# Nanobody substitutions against a Pocillopora BTB domain-containing protein

The target is a BTB domain-containing protein from the coral Pocillopora, possibly only one domain of it. Its site comprises an acidic loop and a helix followed by a tryptophan-bearing loop.

Target sequence: MMLSPRKTEEEEGKEDLTNNQLDFSQPWHFSDVVLKVEEERFHVHRSILSMWSPTFSKMFTSGFREKTAEEVPLPGKIASQIREMLLAIYPTSAKEIDDENYSFLLDLAREYMIEKLTEKCEDFLIHKLRWPRQQHSSQCLDLLVTAQSYNLERLQEECIKNAGNLSRQELNSHSKRHEILLPNYRKLVDGIMERMENKLMELQRHSSGFGLY

Starting nanobody (VHH): QVQLVESGGGLVQAGGSLRLSCAASRRISDLYTMAWFRQAPGKEREFVAKISWYRGRKTYGDSVKGRFTISRDNAEYLVYLQMDSLKPEDTAVYYCAASEKFFSSTSEEKFDYWGQGTQVTVSS

Co-folded model of the target and the binder:
């Protein structure tokens, strides 16, 4: 059975501006379960969710009601956030991780054990860290604490690398410094010490008679 | 505070081309999403094009798709709008906009910084 395409804007006014967006509100090709979130229904596929999520896989294979039900409620979830999660994991969607969705997508990925979604969020945050020409050490430390809480190992390494201008005063005065795990704290201190040693070597070179300086 | 400065506007005949440029006055390393909007007299401000630093994703308004090209100089955080096959209805003040965040929306309220605009006039 094939669904008719949605109407052009001439028939619905100025309404539907979404490009490439999957519309989960109606049954579609081989959809076989409905996620009920708040007052919204999302027509989705057990196979896709199971492939991405061990939690959904277990829900659909061992949960008595969820194994055979046409509708599965997700109590306590926010419909707009579940929509973003579905758009991020479905193969045909172009939905990217961004500053507006990464935080709740990390929470959902942890809850539903969606490792690939966690990796997408980590990749986004690493990319964002690598690009700015001006680094803010306090923001790197905040993100380091977040990366530790989600076990994002690659992001932890990038946060430490990108704290290149971190001073001892900034580290000691940071509001979350006690949340930094000892191995990461040691790396931060090593970086501070190395920068101080390099500065001393530079001052010695200038003070020992490099006449132009 | 970041200030954005547009340049390259002017008068052009229909079917012609113009290239607009947008440069930040300082702190360009914090600008992750940049866009062009335009406003014709008596009309609401309209989205034209957006480029996201993350993967260089480009989005175009329907009225300019295929005719306009947005690009960005990654090293300088400069953004350009190449406007080809210009029409009289493209006449407007063109604004550069920027945000310190990545997002998929094309809504103007998502942008924190705005230029003063540059006039583009397309004569028939």
């Amino acid at each position: 059975m094939m669904l008719s395409p949605r109407k052009t804007e001439e028939e619905e006014g100025k309404e539907d501006l979404t490009n490439n967006q999957l519309d989960f509100s109606q049954p579609w090709h081989f959809s076989d379960v409905v996620l009920k979130v708040e007052e919204e229904r999302f027509h989705v596929h057990r196979s896709i969710l199971s492939m991405w999520s061990p939690t959904f896989s277990k829900m659909f294979t061992s949960g008595f009601r969820e194994k055979t039900a046409e509708e599965v409620p997700l109590p306590g979830k926010i419909a707009s956030q579940i929509r973003e999660m579905l758009l991020a994991i479905y193969p045909t969607s172009a939905k990217e991780i961004d500053d507006e969705n990464y935080s709740f997508l990390l929470d959902l990925a942890r809850e539903y054990m969606i490792e690939k979604l966690t990796e997408k969020c980590e990749d986004f945050l690493i990319h964002k860290l690598r690009w700015p020409r001006q680094q803010h050490s306090s923001q790197c430390l905040d993100l380091l604490v977040t990366a530790q809480s989600y076990n994002l190992e690659r992001l932890q390494e990038e946060c430490i690398k990108n704290a290149g201008n971190l001073s001892r005063q900034e580290l000691n005065s940071h509001s979350k410094r006690h949340e930094i795990l000892l191995p990461n704290y040691r790396k931060l201190v090593d970086g501070i010490m190395e920068r101080m040693e390099n500065k001393l070597m530079e001052l010695q070179r200038h003070s020992s008679g490099f006449g132009l300086y | 505070q970041v200030q954005l400065v547009e340049s390259g506007g002017g008068l052009v005949q229909a079917g012609g081309s113009l290239r607009l440029s947008c440069a930040a006055s300082r702190r360009i390393s914090d600008l992750y999403t940049m866009a062009w909007f335009r406003q014709a007299p008596g009309k609401e401000r309209e989205f034209v094009a957006k480029i996201s630093w993350y993967r260089g994703r480009k989005t175009y308004g329907d009225s300019v798709k295929g005719r306009f090209t947005i690009s960005r100089d990654n090293a300088e955080y400069l953004v350009y709008l190449q406007m080809d096959s210009l029409k009289p209805e493209d006449t407007a003040v063109y604004y550069c906009a920027a945000s310190e965040k990545f997002f998929s929306s094309t809504s103007e309220e998502k942008f924190d910084y705005w230029g003063q605009g540059t006039q583009v006039t397309v004569s028939s």

The complexes are computer models, and every binding outcome is predicted from them, not measured. Numbering is sequential along each chain, without an antibody scheme. Substitutions are always in the binder, and each trial is compared with the baseline, the best design so far.

## The aromatic patch and acidic loop

Trial 1, Y32R+Y54H, is expected to hurt. In the baseline, Y32 in CDR1 rests against target K128, and Y54 in CDR2 against target F124 and H127. The variant cannot be placed reliably. Arginine may be repelled by the lysine, and histidine offers less nonpolar surface.

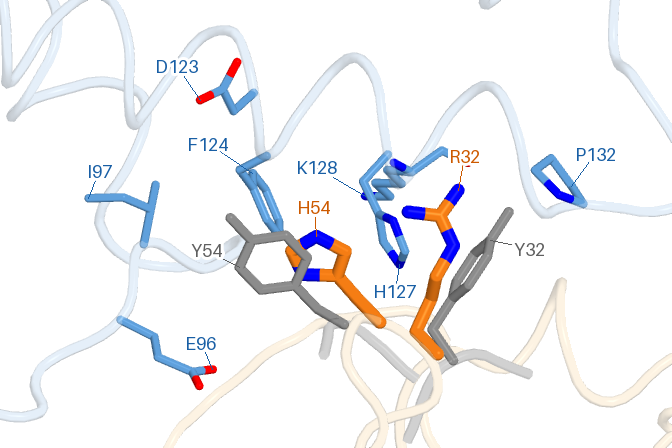
Y32R+Y54H laid onto the baseline pose near target F124, H127 and K128, with old side chains gray, new ones orange and target residues blue. The close-ups each come from a single predicted structure, whose polar contacts are dashed; the discussion ignores those that don't recur across predictions.

With W53Y+F102Y in trial 2, predicted binding is stronger, and this becomes the baseline. The pose shifts. In CDR2, Y53 retains the tryptophan's contact with target W131, and adds packing on P132 and a backbone hydrogen bond to H127. In CDR3, Y102 still lies against target D98 and F124 and hydrogen-bonds to D99. The new contacts arise at 53, but neither substitution is tested alone.

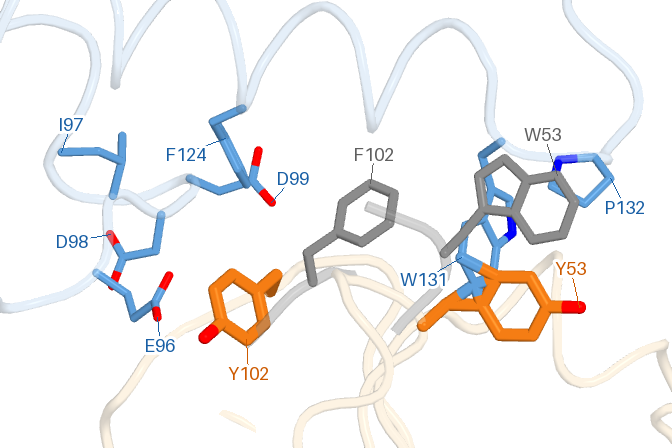
W53Y+F102Y with target D98, D99, F124, W131 and P132.

Trial 3, Y54K+K101L, is predicted to be very harmful. No dependable pose remains. Lysine removes the ring from target F124 and H127, while leucine removes a positive charge from CDR3 beside target D99; either loss could matter.

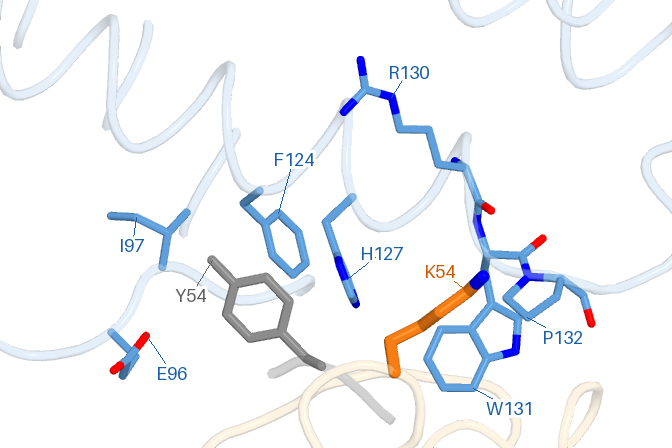
Y54K laid onto the baseline pose near target F124 and H127.

For S29H+Y54L in trial 4, predicted binding is much weaker, and the binder's placement is uncertain. S29 in CDR1 only grazes the target's W131 loop, making Y54 the likelier cause. Leucine is hydrophobic, but may be a poor stand-in for a flat ring against target F124 and H127.

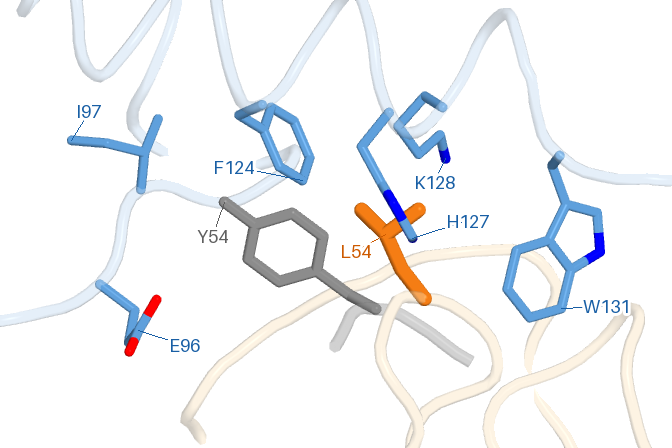
Y54L laid onto the baseline pose near target F124, H127 and W131.

Trial 5, F103K+S104W, is expected to hurt badly. These CDR3 residues meet the acidic loop: F103 leans on target E100, and S104 makes a backbone hydrogen bond to target D98. The variant finds no convincing pose despite its complementary charge, perhaps through the lost ring or crowding by tryptophan.

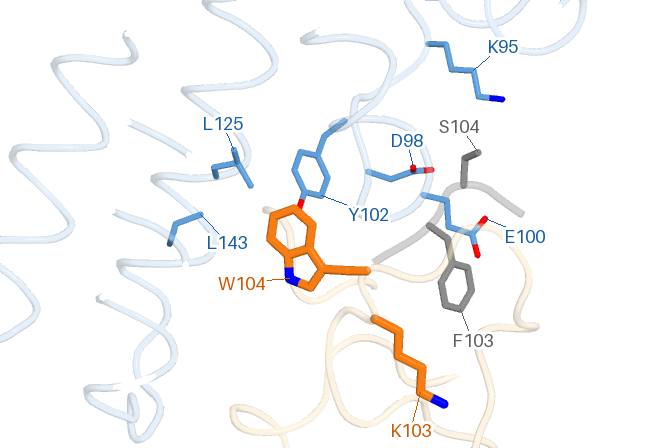
F103K+S104W laid onto the baseline pose near target K95, D98 and E100.

In trial 6, Y32F+F103R leaves predicted binding far weaker, with no reliable pose. Baseline Y32 hydrogen-bonds to target H127 and lies against K128 and W131; phenylalanine keeps the ring but lacks the hydroxyl. Arginine removes the ring beside target E100. Either could be responsible.

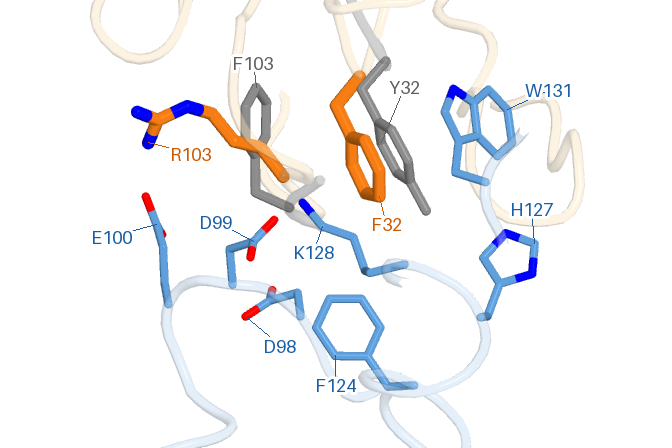
Y32F+F103R laid onto the baseline pose near target E100, H127, K128 and W131.

## CDR1 and the flank of CDR2

Trial 7, L31P+M34Q+K58A, is predicted to be helpful and becomes the baseline. None of the original residues holds a steady contact. Afterwards, in CDR1, P31 brushes target R133 and Q34 remains unengaged, while A58 in CDR2 sits against target G13 and pairs backbones with K14.

The shifted pose engages the target's N-terminal segment more widely: binder I51 meets G13, binder G56 pairs with K14, and framework R19 forms a salt bridge with E10. A small side chain at 58 may let the chains approach, although its effect is not isolated.

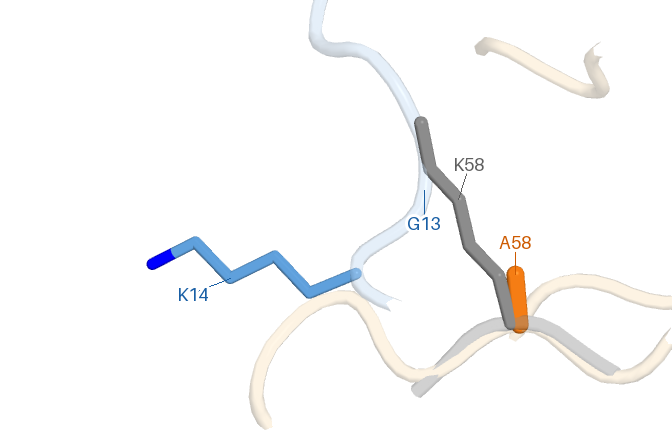
K58A with target G13 and K14, the old binder laid onto the new pose.

Trial 8, A58K+Y102F, is expected to hurt. K58 bonds to the backbone of target K14 and D16 but loses the packing on G13, and the new contacts of binder R19, I51 and G56 disappear. F102 keeps its packing but forfeits the tyrosine's hydrogen bond to target E96. Either reversal may contribute.

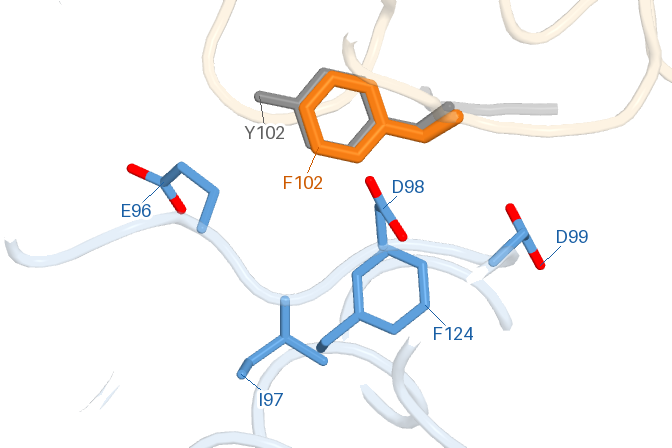
Y102F with target E96, D98, D99 and F124.

Predicted binding is weaker with D30G in trial 9. The CDR1 aspartate lies against target W131 and R133, whereas glycine makes no lasting contact. Framework Y77 also leaves R133, and gains along the N-terminal segment apparently do not compensate.

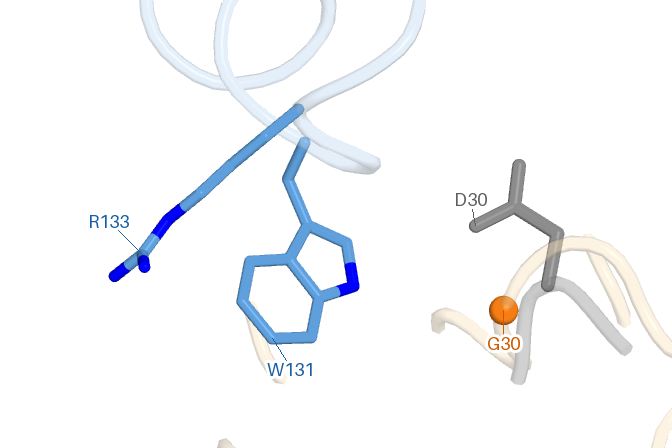
D30G with target W131 and R133.

Trial 10, I28E+D30G, is expected to help and is carried forward as the baseline. I28 in CDR1 only skims target R133, E28 has no steady partner, and G30 just reaches target W131. Binder R57 gains contact with target D16. Since D30G alone is predicted to be harmful, I28E makes the difference in this background, though its contacts do not explain how.

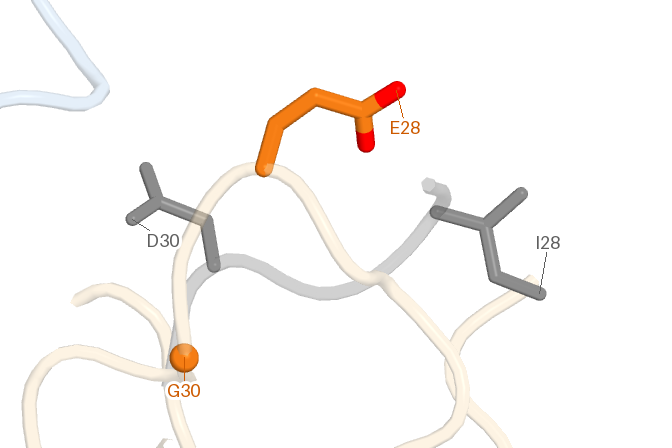
I28E+D30G, the old binder laid onto the new pose, with no target residue close enough to draw.

## CDR2 and the target's acidic residues

Trial 11, I51T+R55Y+Y102L, is predicted to be harmless but no better, so the baseline stays. T51 largely withdraws from target G13. Y55 trades a salt bridge with target E96 for packing there and a hydrogen bond to the I97 backbone. L102 loses the hydrogen bond to E96 but preserves the contacts with target D98, D99 and F124. Gains and losses may cancel.

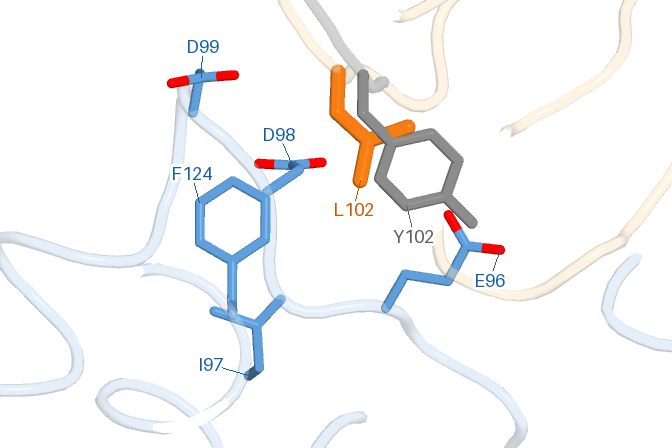
Y102L with target E96, D98, D99 and F124.

With G56I+R57E in trial 12, predicted binding is much weaker. I56 loses glycine's backbone pairing with target K14. R57 rests on target D16 and forms a salt bridge with E96, whereas E57 confronts E96 with like charge. The pose shifts and sheds N-terminal contacts, plausibly through both bulk and repulsion.

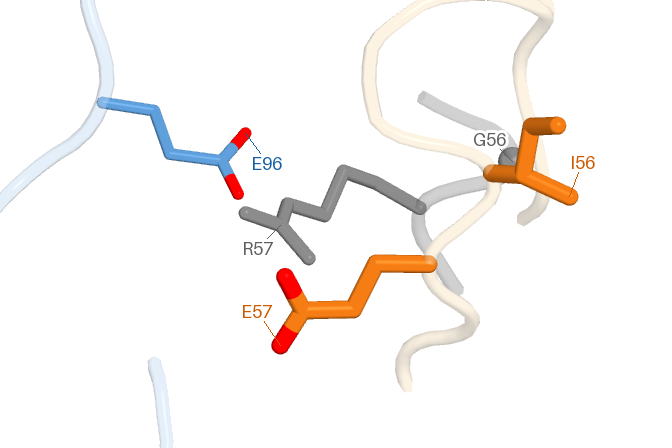
G56I+R57E with target E96, the old binder laid onto the new pose.

G56D, in trial 13, is expected to hurt. The backbone pairing with target K14 survives, but the carboxylate sits near target E11, and binder R57 loses contact with D16. Repulsion is plausible, as is a need for glycine's flexibility, which would also fit G56I.

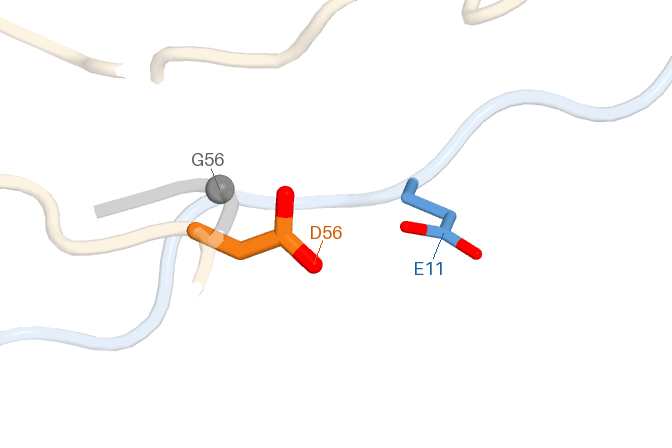
G56D beside target E11.

Trial 14, Y32E+A58T, is predicted to be harmful. In a shifted pose, E32 forms a salt bridge with target R133 but gives up the tyrosine's contacts with H127, K128 and W131. T58 only skims the N-terminal segment, losing the packing on target G13 and the pairing with K14. Its branched side chain may fit poorly.

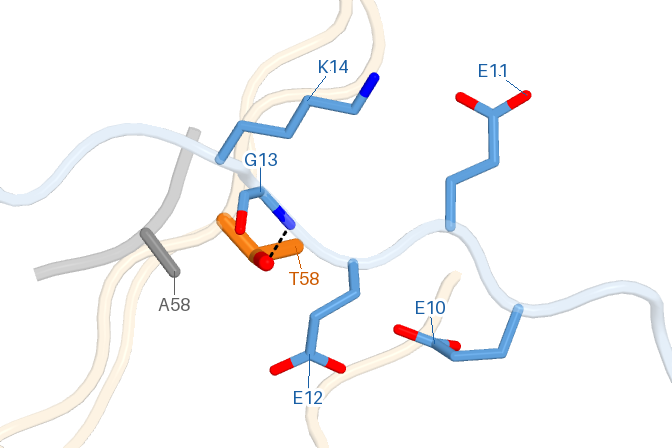
A58T beside target E10 through K14.

For Y54D+R57M in trial 15, predicted binding is far weaker, and no trustworthy pose emerges. Aspartate replaces a ring lying against target E96, F124 and H127 with a charge that could repel E96. Methionine cannot reproduce the arginine's salt bridge to that same glutamate.

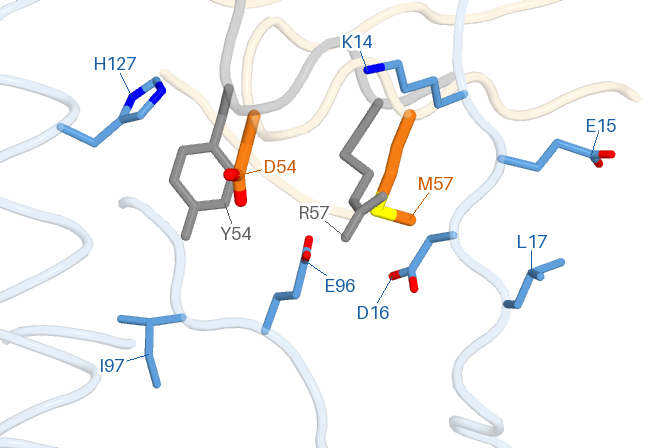
Y54D+R57M laid onto the baseline pose near target D16, E96 and H127.

## Across the three CDRs

Trial 16, P31V+I51S+K101R, is expected to hurt. V31 turns a glancing contact with target W131 into a backbone hydrogen bond, and R101 rests on target D99 as lysine does. S51 loses the isoleucine's contact with target G13, a possible cost, although binder R57 and A58 gain bonds to target D16.

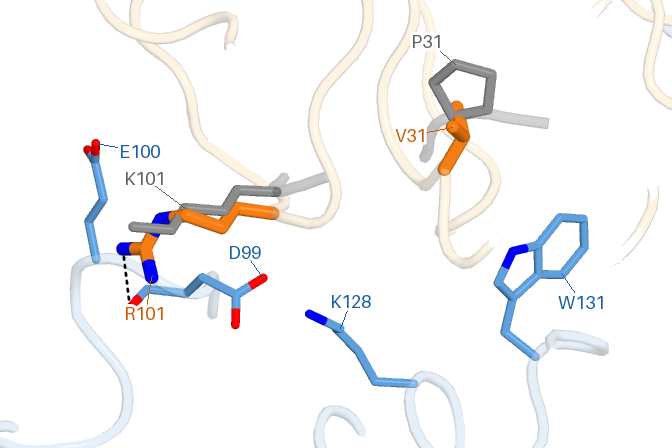
P31V+K101R with target D99, E100, K128 and W131.

In trial 17, R57P+F103G makes predicted binding much weaker. P57 still touches target D16 but loses the salt bridge to E96, and G103 scarcely reaches target E100. The pose shifts, and binder G56 no longer pairs with target K14, perhaps because proline constrains the adjacent backbone.

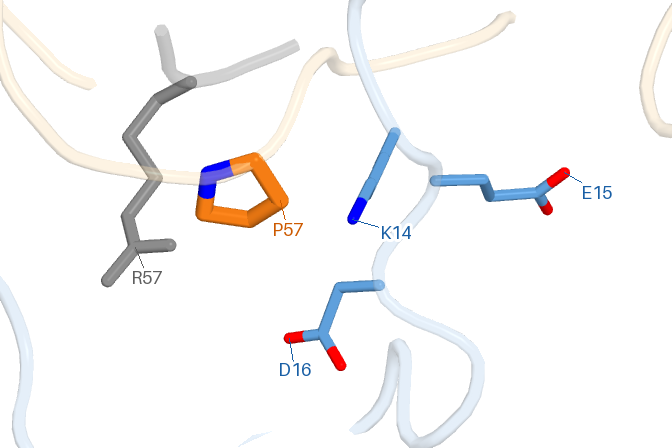
R57P with target K14, E15 and D16, the old binder laid onto the new pose.

Trial 18, T33E, is predicted to be helpful and becomes the baseline. Neither residue at this CDR1 position contacts the target steadily, so the effect is presumably indirect. Binder Y32 leaves target K128 and hydrogen-bonds to the W131 backbone, A58 pairs with target D16, and Y102 hydrogen-bonds to target H127.

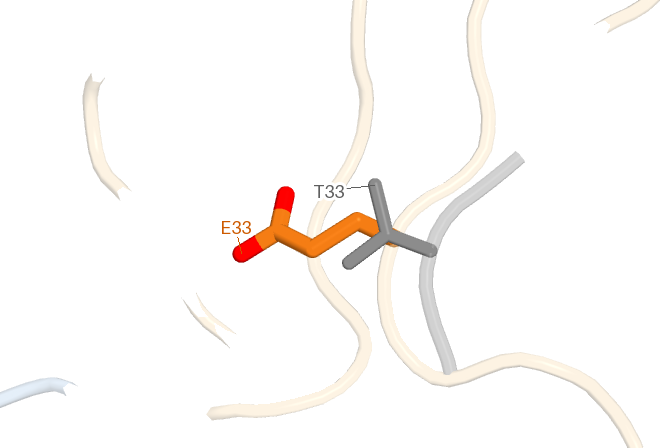
T33E, with no target residue close enough to draw.

## The interface as a whole

The best design carries I28E+D30G+L31P+T33E+M34Q+W53Y+K58A+F102Y. Its predicted binding is far stronger than the starting nanobody's, and its interface is modeled with confidence.

Final sequence: QVQLVESGGGLVQAGGSLRLSCAASRRESGPYEQAWFRQAPGKEREFVAKISYYRGRATYGDSVKGRFTISRDNAEYLVYLQMDSLKPEDTAVYYCAASEKYFSSTSEEKFDYWGQGTQVTVSS

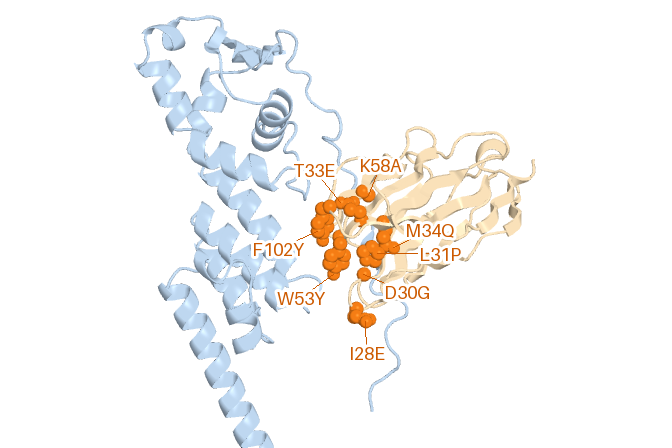
The final complex, with the target pale blue, the binder pale orange and side chains that differ from the start as orange spheres.

The predictions favor tyrosines at binder positions 32, 53, 54 and 102, covering target F124, H127, W131 and P132, although leucine at 102 is tolerated in one combination. Against the acidic loop they favor F103 on target E100, the backbone of 102 bonded to D99, and R57 bridging target E96 and D16. Every variant replacing Y32, Y54, R57 or F103 is predicted to bind more weakly, though each includes a second substitution.

Along the target's N-terminal segment, the models favor small G56 and A58 for backbone pairing and I51 against G13, supported by framework R19 and residues 69–73. They accept glutamate at 28 and 33, away from steady contact. They disfavor negative charge at 54, 56 and 57, near the target's carboxylates, and larger side chains at 56 and 58.